The target was phospholipase A2 from Micrococcales: MPQASAASPAAATEETNGCSYSPDHWGRADFKPTCDDHDRCYSSTSFVDRLDCDTVFLSGLTASCTRAYPTETIRRNACLGVANVYYYAVRNAGGAFYEGQGLNN

The starting antibody Fv, with its heavy chain (HC) and light chain (LC) each numbered sequentially, was: VH: EVQLVESGGGLVKPGGSLKLSCAASGFTFSDQRMSWVRQTPEKRLELVAHIKDDGSRTYYPDTVKGRFTISRDNAKNTLYLQMSSLKSEDTAMYYCTRVGEFASGTSYWGQGTTLTVSS VL: DIVMTQSHKFMSTSVGDRVSITCKASQDIYFFVAWYQQRPGQSPKLLIYSAASTATGVPDRFTGSGSGTDFTFTISSVQAEDLAVYYCQQLYSANLTFGGGTKLEIK

In silico complex, binder last:
């Protein structure tokens, strides 16, 4: 399972680039919009606490999985497992990248 | 009981300066993000500034940036707003607010102090 | 800047009626919305946070709903003391913008 790196490339000064250091999708599940939103939630213009950013992140990844695999239970559950791995990666390592005006919690 | 008591409002001519104070009690002030929000005569609410619990980070909308300075003294449980280059559009009721944690719904507003900027 | 639009500046109602006040955000702000009540001569008071969560001590007749860009604040059975201006506020972007307010008048 891929994990988020502790370091972001200099591309953090550009438009969002999807899920940094992790794939932007799993099968048919498209994670890129959720990852882009999470990047904006961590940015200096955000008022959202880091924990809330990460909660919304998991919710968006989960929705992408359900949308991609509405009837394919085994594949949906595998997708949800990946979503949780992405979530725990940002919970464990995301604090160094949070630049928002909220709590870095 | 949470209390936020603003003071220092008054009548000032355009171009003038004034410093507002807000005395806080009933909670651990040094743990809380604080802000100033103003209400115009037209009853619009506008953020003026907010400041992190330890004072390490501040935010100002463009309308007041460079003219207003938010600060805090955690030893005295006091929030400040230094205003300079005042304009007639700065006329408002100024509220001291505890911003609170979004997920816990702990936002609290003082009773306000009035600033009038008039020739 | 995120614009919060309350399309009705005034609403008139009667005691016991159900009333809903709307607020639209100029972009997706997820559930990062609060609703405030300002009674005549008083400072704003938090009623709803996180779009739908009720603040401590707020009567059950006050509810919030919505996500994304469209948010609704509802009073299920209006009381005389609900005469106030109601404001939404986004807490997603650091400029913390407010809606223009909706004044609820009780006949």
């Amino acid at each position: 399972m891929p994990q988020a790196s502790a370091a972001s490339p200099a591309a953090a000064t550009e438009e969002t680039n999807g899920c940094s250091y992790s794939p932007d999708h799993w099968g048919r599940a498209d994670f890129k919009p959720t990852c882009d939103d999470h990047d904006r939630c961590y940015s200096s213009t955000s008022f959202v606490d880091r924990l809330d950013c990460d909660t919304v992140f998991l919710s968006g990844l989960t929705a992408s999985c359900t949308r991609a695999y509405p009837t394919e239970t085994i594949r949906r559950n595998a997708c949800l497992g990946v979503a949780n791995v992405y979530y725990y990666a940002v919970r464990n390592a995301g604090g160094a990248f949070y630049e928002g005006q909220g709590l870095n919690n | 009981e949470v209390q936020l008591v603003e003071s220092g409002g008054g009548l000032v001519k355009p171009g003038g300066s004034l410093k507002l104070s807000c005395a806080a009690s009933g909670f651990t002030f040094s743990d809380q993000r604080m802000s100033w929000v103003r209400q115009t005569p037209e009853k619009r609410l506008e953020l003026v500034a907010h400041i992190k619990d330890d004072g390490s980070r501040t935010y100002y909308p463009d309308t007041v940036k460079g003219r207003f300075t938010i600060s805090r003294d955690n030893a005295k449980n006091t929030l400040y707003l230094q205003m300079s280059s005042l304009k007639s559009e700065d006329t408002a009721m100024y509220y001291c607010t505890r911003v609170g944690e979004f997920a816990s719904g702990t936002s609290y507003w003082g009773q306000g102090t009035t600033l009038t900027v008039s020739s | 800047d995120i614009v919060m639009t309350q399309s009705h500046k005034f609403m008139s109602t009667s005691v016991g009626d159900r009333v809903s006040i709307t607020c639209k955000a100029s972009q997706d702000i997820y559930f990062f919305v609060a609703w405030y009540q300002q009674r005549p001569g008083q400072s704003p008071k938090l009623l709803i946070y996180s779009a739908a969560s009720t603040a401590t001590g707020v009567p059950d007749r006050f509810t919030g709903s919505g996500s994304g860009t469209d948010f609704t604040f509802t009073i299920s059975s209006v009381q005389a003391e609900d005469l106030a201006v109601y404001y939404c506020q986004q807490l997603y972007s650091a400029n913390l913008t407010f809606g223009g307010g909706t004044k609820l008048e009780i006949k």

All structures and effects reported here were computational predictions, and none was confirmed by experiment.

## Trial 1: LC Ala94

The first mutation put serine in place of LC Ala94, a CDR-L3 residue that formed a backbone hydrogen bond with target Thr45 and rested against target Gln101. Predicted binding was greatly diminished, and the starting design remained the baseline. No reliable pose emerged, but the site may tolerate a polar hydroxyl poorly.

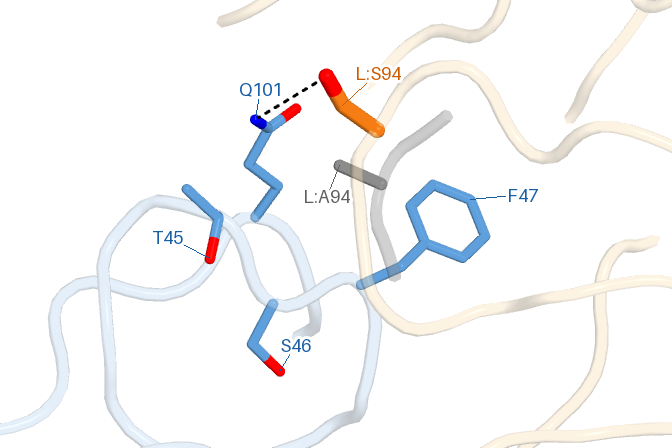
Serine (orange) in place of LC Ala94 (gray), with target Thr45, Phe47 and Gln101 (blue). Each close-up shows one of several predicted models, with close polar atoms joined by dashes; the text counts only contacts that most of the models share.

## Trial 2: LC Tyr92

Proline was tried in place of LC Tyr92, which touched target Val48 and shared a backbone hydrogen bond with target Phe47. There was reason to expect much weaker binding, and tyrosine was kept. The complex could not be modelled with confidence. Proline, being rigid and lacking an amide hydrogen, probably disturbed the backbone pairing.

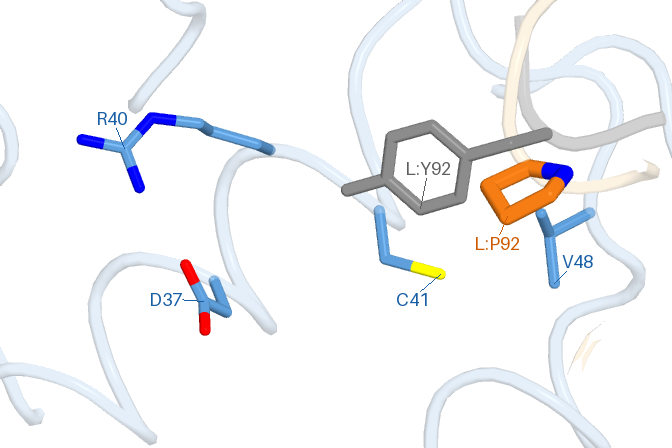
Proline in place of LC Tyr92, with target Asp37, Arg40 and Val48.

## Trial 3: HC Phe102

Valine was put in place of HC Phe102, a CDR-H3 residue without persistent target contacts. The prediction was essentially no change in binding, so the baseline stood. Valine also made no lasting contact, suggesting a peripheral position, although LC Ser93 gained a hydrogen bond to the backbone of target Thr45.

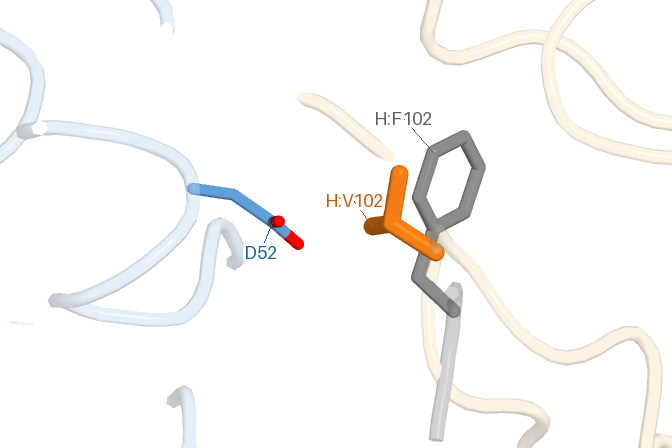
Valine in place of HC Phe102, with target Asp52.

## Trial 4: HC Tyr59

Glycine was introduced in place of HC Tyr59, in CDR-H2, which only grazed target Gln101. Binding was expected to fall steeply, and the mutation was discarded. The pose became uncertain, which so slight a contact did not explain. The ring may have supported neighboring binder residues, or glycine may have loosened the backbone.

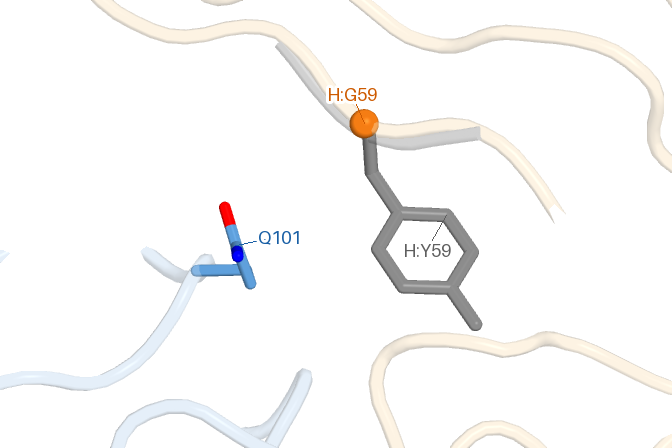
Glycine in place of HC Tyr59, superimposed on the baseline pose, with target Gln101.

## Trial 5: HC Arg33

Histidine was tested in place of HC Arg33, a CDR-H1 residue that lay against target Phe47 and formed a salt bridge with target Asp49. Relative to the baseline, the modelled interaction was far weaker, and histidine was not adopted. No dependable pose was obtained. Histidine would be unlikely to keep the salt bridge, but the cause may instead have been a poor fit of its polar ring beside Phe47.

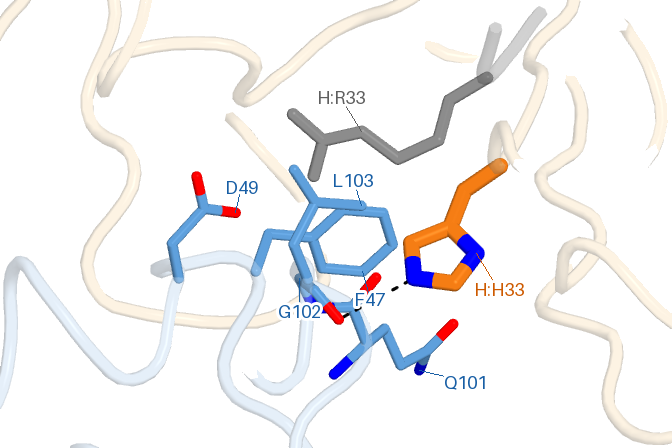
Histidine in place of HC Arg33, with target Phe47, Asp49 and Leu103.

## Trial 6: HC Val99

This trial put isoleucine in place of HC Val99, which contacted target Phe47 from CDR-H3. Our calculations indicated that the mutation was roughly neutral toward complex formation, and valine stayed. Isoleucine kept the same contact, while LC Phe32 lost touch with target Val56. The extra carbon apparently offered no net benefit.

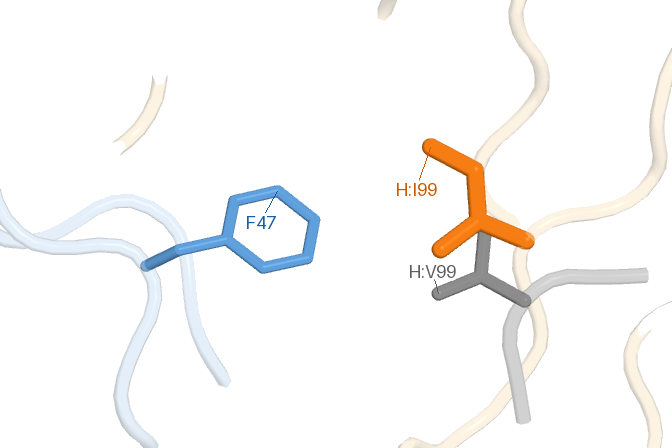
Isoleucine in place of HC Val99, with target Phe47.

## Trial 7: HC Arg57

Lysine was tried in place of HC Arg57, a CDR-H2 residue hydrogen-bonded to the backbone of target Glu99. Predicted binding was preserved, and the baseline was left unchanged. Lysine bonded to the backbones of target Glu99 and Gly100 and leaned on Gln101, suggesting that either long, cationic donor suited this loop.

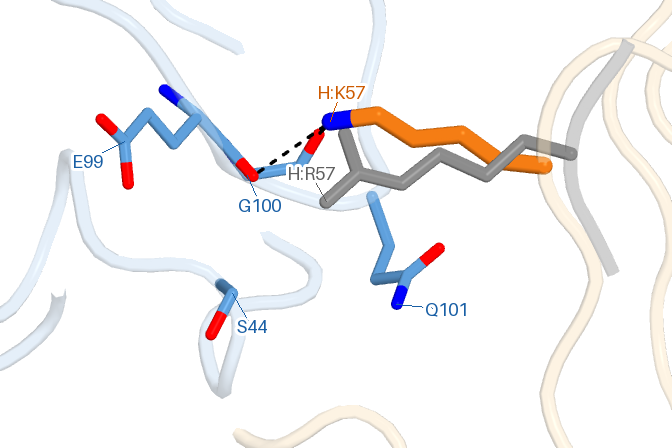
Lysine in place of HC Arg57, with target Glu99, Gly100 and Gln101.

## Trial 8: HC Arg57

Serine was then put in place of HC Arg57, the partner of the target Glu99 backbone. There was reason to expect weaker binding, so arginine was retained. The mutant could not be placed reliably on the target. Serine was probably too short to span a gap that arginine and lysine both crossed.

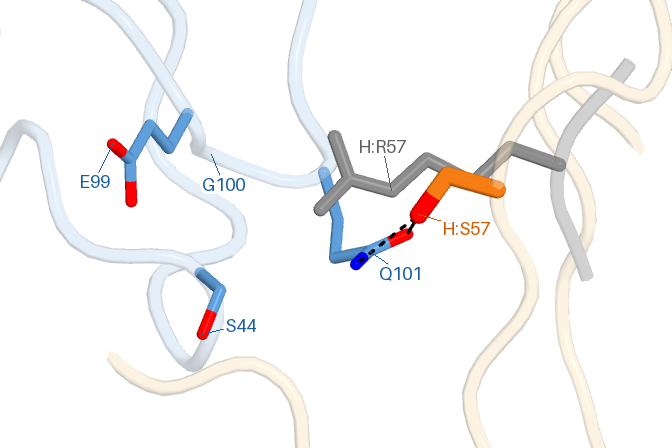
Serine in place of HC Arg57, with target Glu99, Gly100 and Gln101.

## Trial 9: LC Tyr30

Glycine was introduced in place of LC Tyr30, in CDR-L1, which touched target Asp37 and Val56 and hydrogen-bonded to the former. The prediction was a far worse binder, which was set aside. No well-defined complex resulted, plausibly because glycine left no side chain to reach this helical part of the target.

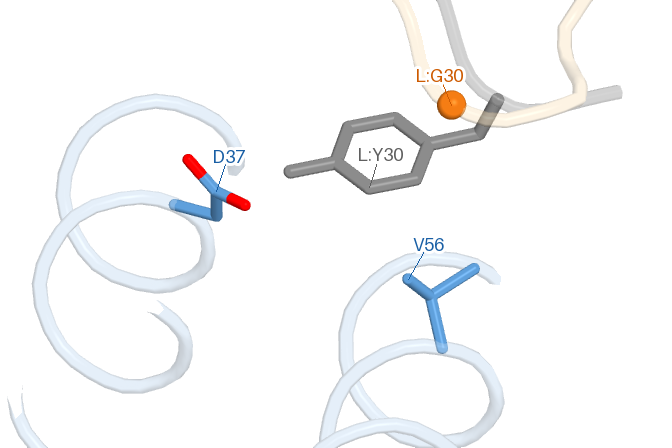
Glycine in place of LC Tyr30, with target Asp37 and Val56.

## Trial 10: LC Ala94

Glycine was also tested in place of LC Ala94, which paired with the backbone of target Thr45 and touched target Gln101. Binding was expected to fall, and alanine was kept. The pose was again uncertain. Together with the larger predicted loss for serine, this suggested that a methyl group filled the space and steadied the loop without adding polarity.

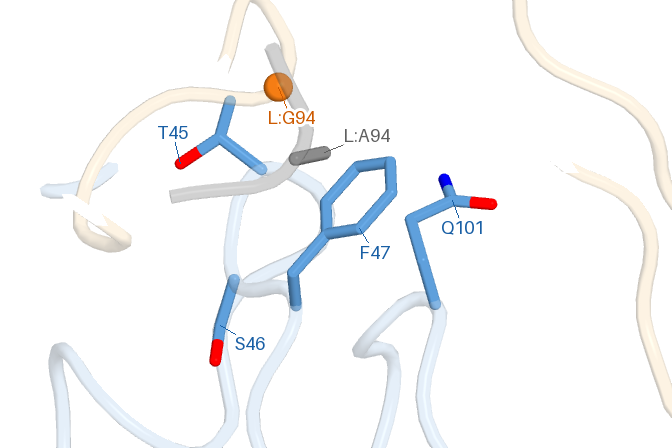
Glycine in place of LC Ala94, with target Thr45, Phe47 and Gln101.

## Trial 11: LC Tyr30

Lysine was put in place of LC Tyr30, which hydrogen-bonded to target Asp37 and lay against both it and Val56. Relative to the baseline, the modelled interaction was stronger, and the mutation was carried forward. Lysine formed a salt bridge with Asp37 and still touched Val56, while LC Ser93 gained a hydrogen bond to the backbone of target Thr45. Giving the carboxylate a positive partner probably accounted for the gain.

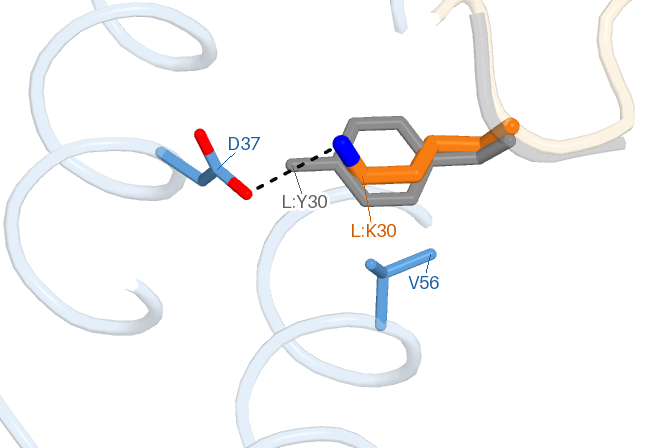
Lysine in place of LC Tyr30, with target Asp37 and Val56.

## Trial 12: LC Ser93

Aspartate was tried in place of LC Ser93, now hydrogen-bonded to the backbone of target Thr45. Our calculations indicated that the mutation favored complex formation, and it joined LC Lys30 in the baseline. Aspartate lost the hydrogen bond and only brushed target Thr45 and Phe47, so its contacts did not explain the result. Attraction to target Arg40 was one possibility.

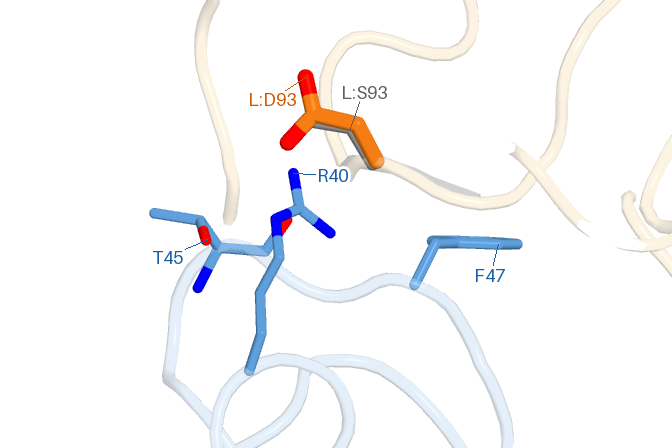
Aspartate in place of LC Ser93, with target Arg40, Thr45 and Phe47.

## Trial 13: HC Gly55

Serine was introduced in place of HC Gly55, a CDR-H2 residue with no stable target contact. Predicted binding was preserved, and glycine remained in the baseline. Although HC Arg57 gained packing against target Glu99, the serine itself seemed too distant from the target to contribute.

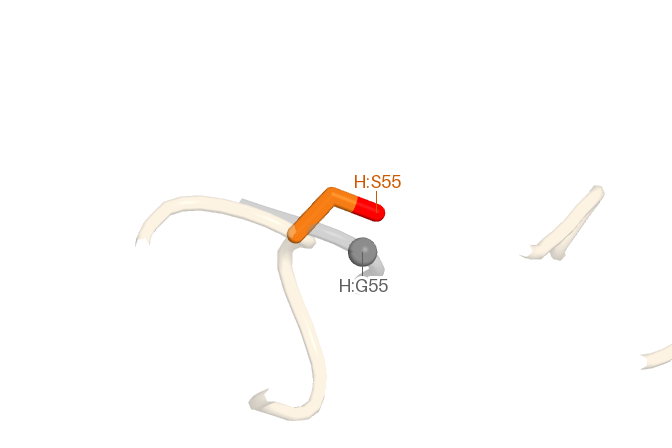
Serine in place of HC Gly55, with no target residue near enough to be drawn.

## Trial 14: HC Arg33

Valine was tested in place of HC Arg33, which contacted target Phe47 and formed the salt bridge with target Asp49. There was reason to expect stronger binding, and this mutant became the baseline. Valine nestled against target Phe47, Gly102 and Leu103, while HC Lys52 newly touched target Gln101 and hydrogen-bonded to the backbones of Gly100 and Gly102. LC Lys30 and LC Tyr92 lost contact with target Val56 and Val48, respectively.

The salt bridge thus appeared dispensable. Unlike arginine or histidine, compact, nonpolar valine may have suited its hydrophobic neighbors and let the target loop approach CDR-H2.

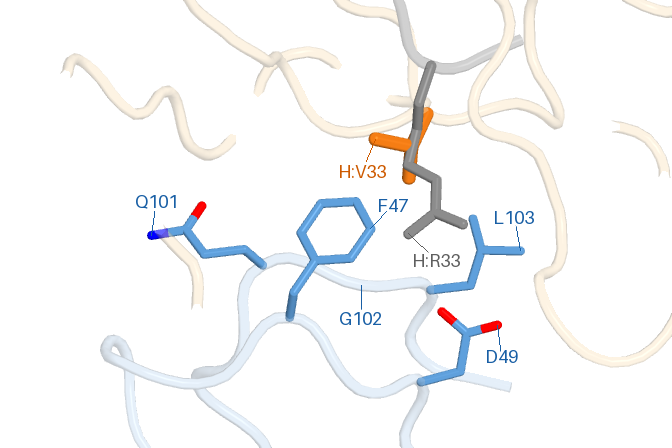
Valine in place of HC Arg33, with target Phe47, Asp49, Gly102 and Leu103.

## Trial 15: LC Phe32

Histidine was put in place of LC Phe32, a CDR-L1 residue seated against target Val48, Asp52 and Val56. The prediction was a worse binder, and phenylalanine was retained. Histidine reached only Val48, and HC Glu101 lost contact with target Leu103. The smaller, more polar ring probably covered the two valines less well.

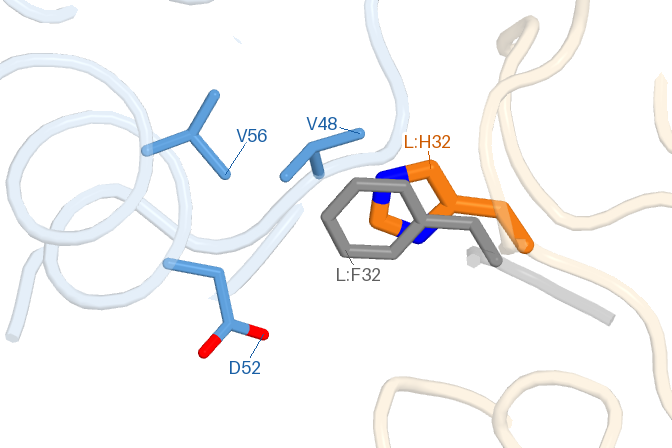
Histidine in place of LC Phe32, with target Val48, Asp52 and Val56.

## The final design and the target's preferences

The best design carried lysine in place of LC Tyr30, aspartate in place of LC Ser93 and valine in place of HC Arg33: VH: EVQLVESGGGLVKPGGSLKLSCAASGFTFSDQVMSWVRQTPEKRLELVAHIKDDGSRTYYPDTVKGRFTISRDNAKNTLYLQMSSLKSEDTAMYYCTRVGEFASGTSYWGQGTTLTVSS VL: DIVMTQSHKFMSTSVGDRVSITCKASQDIKFFVAWYQQRPGQSPKLLIYSAASTATGVPDRFTGSGSGTDFTFTISSVQAEDLAVYYCQQLYDANLTFGGGTKLEIK

It was predicted to bind far better than the starting design. In its confidently modelled interface, LC Asp93 formed a salt bridge with target Arg40, consistent with an electrostatic role for that mutation.

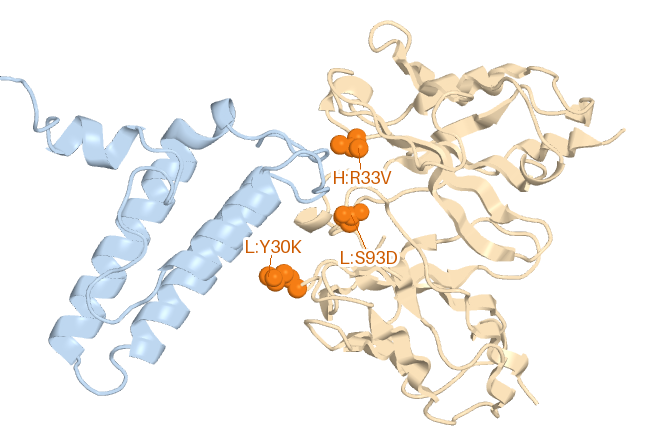
The final complex, with the target pale blue, the binder pale orange and the mutated side chains as orange spheres.

Overall, the predictions favored a largely nonpolar enclosure for target Phe47, formed by HC Val33, His50 and Val99 with LC Leu91 and Leu96, and aromatic cover for target Val48 and Val56 from LC Phe32. Around this core they favored complementary charges, positive at LC 30 for target Asp37 and negative at LC 93 for target Arg40. Long, cationic donors at HC 52 and 57 held the target backbone from Glu99 to Gly102, while LC Tyr92 and Ala94 paired with the backbone of target Phe47 and Thr45.

The predictions disfavored proline at LC 92, serine or glycine at LC 94, histidine at HC 33 or LC 32, serine at HC 57, and glycine at LC 30 or HC 59. The mutations tried outside the contact surface, at HC 55 and 102, made little predicted difference.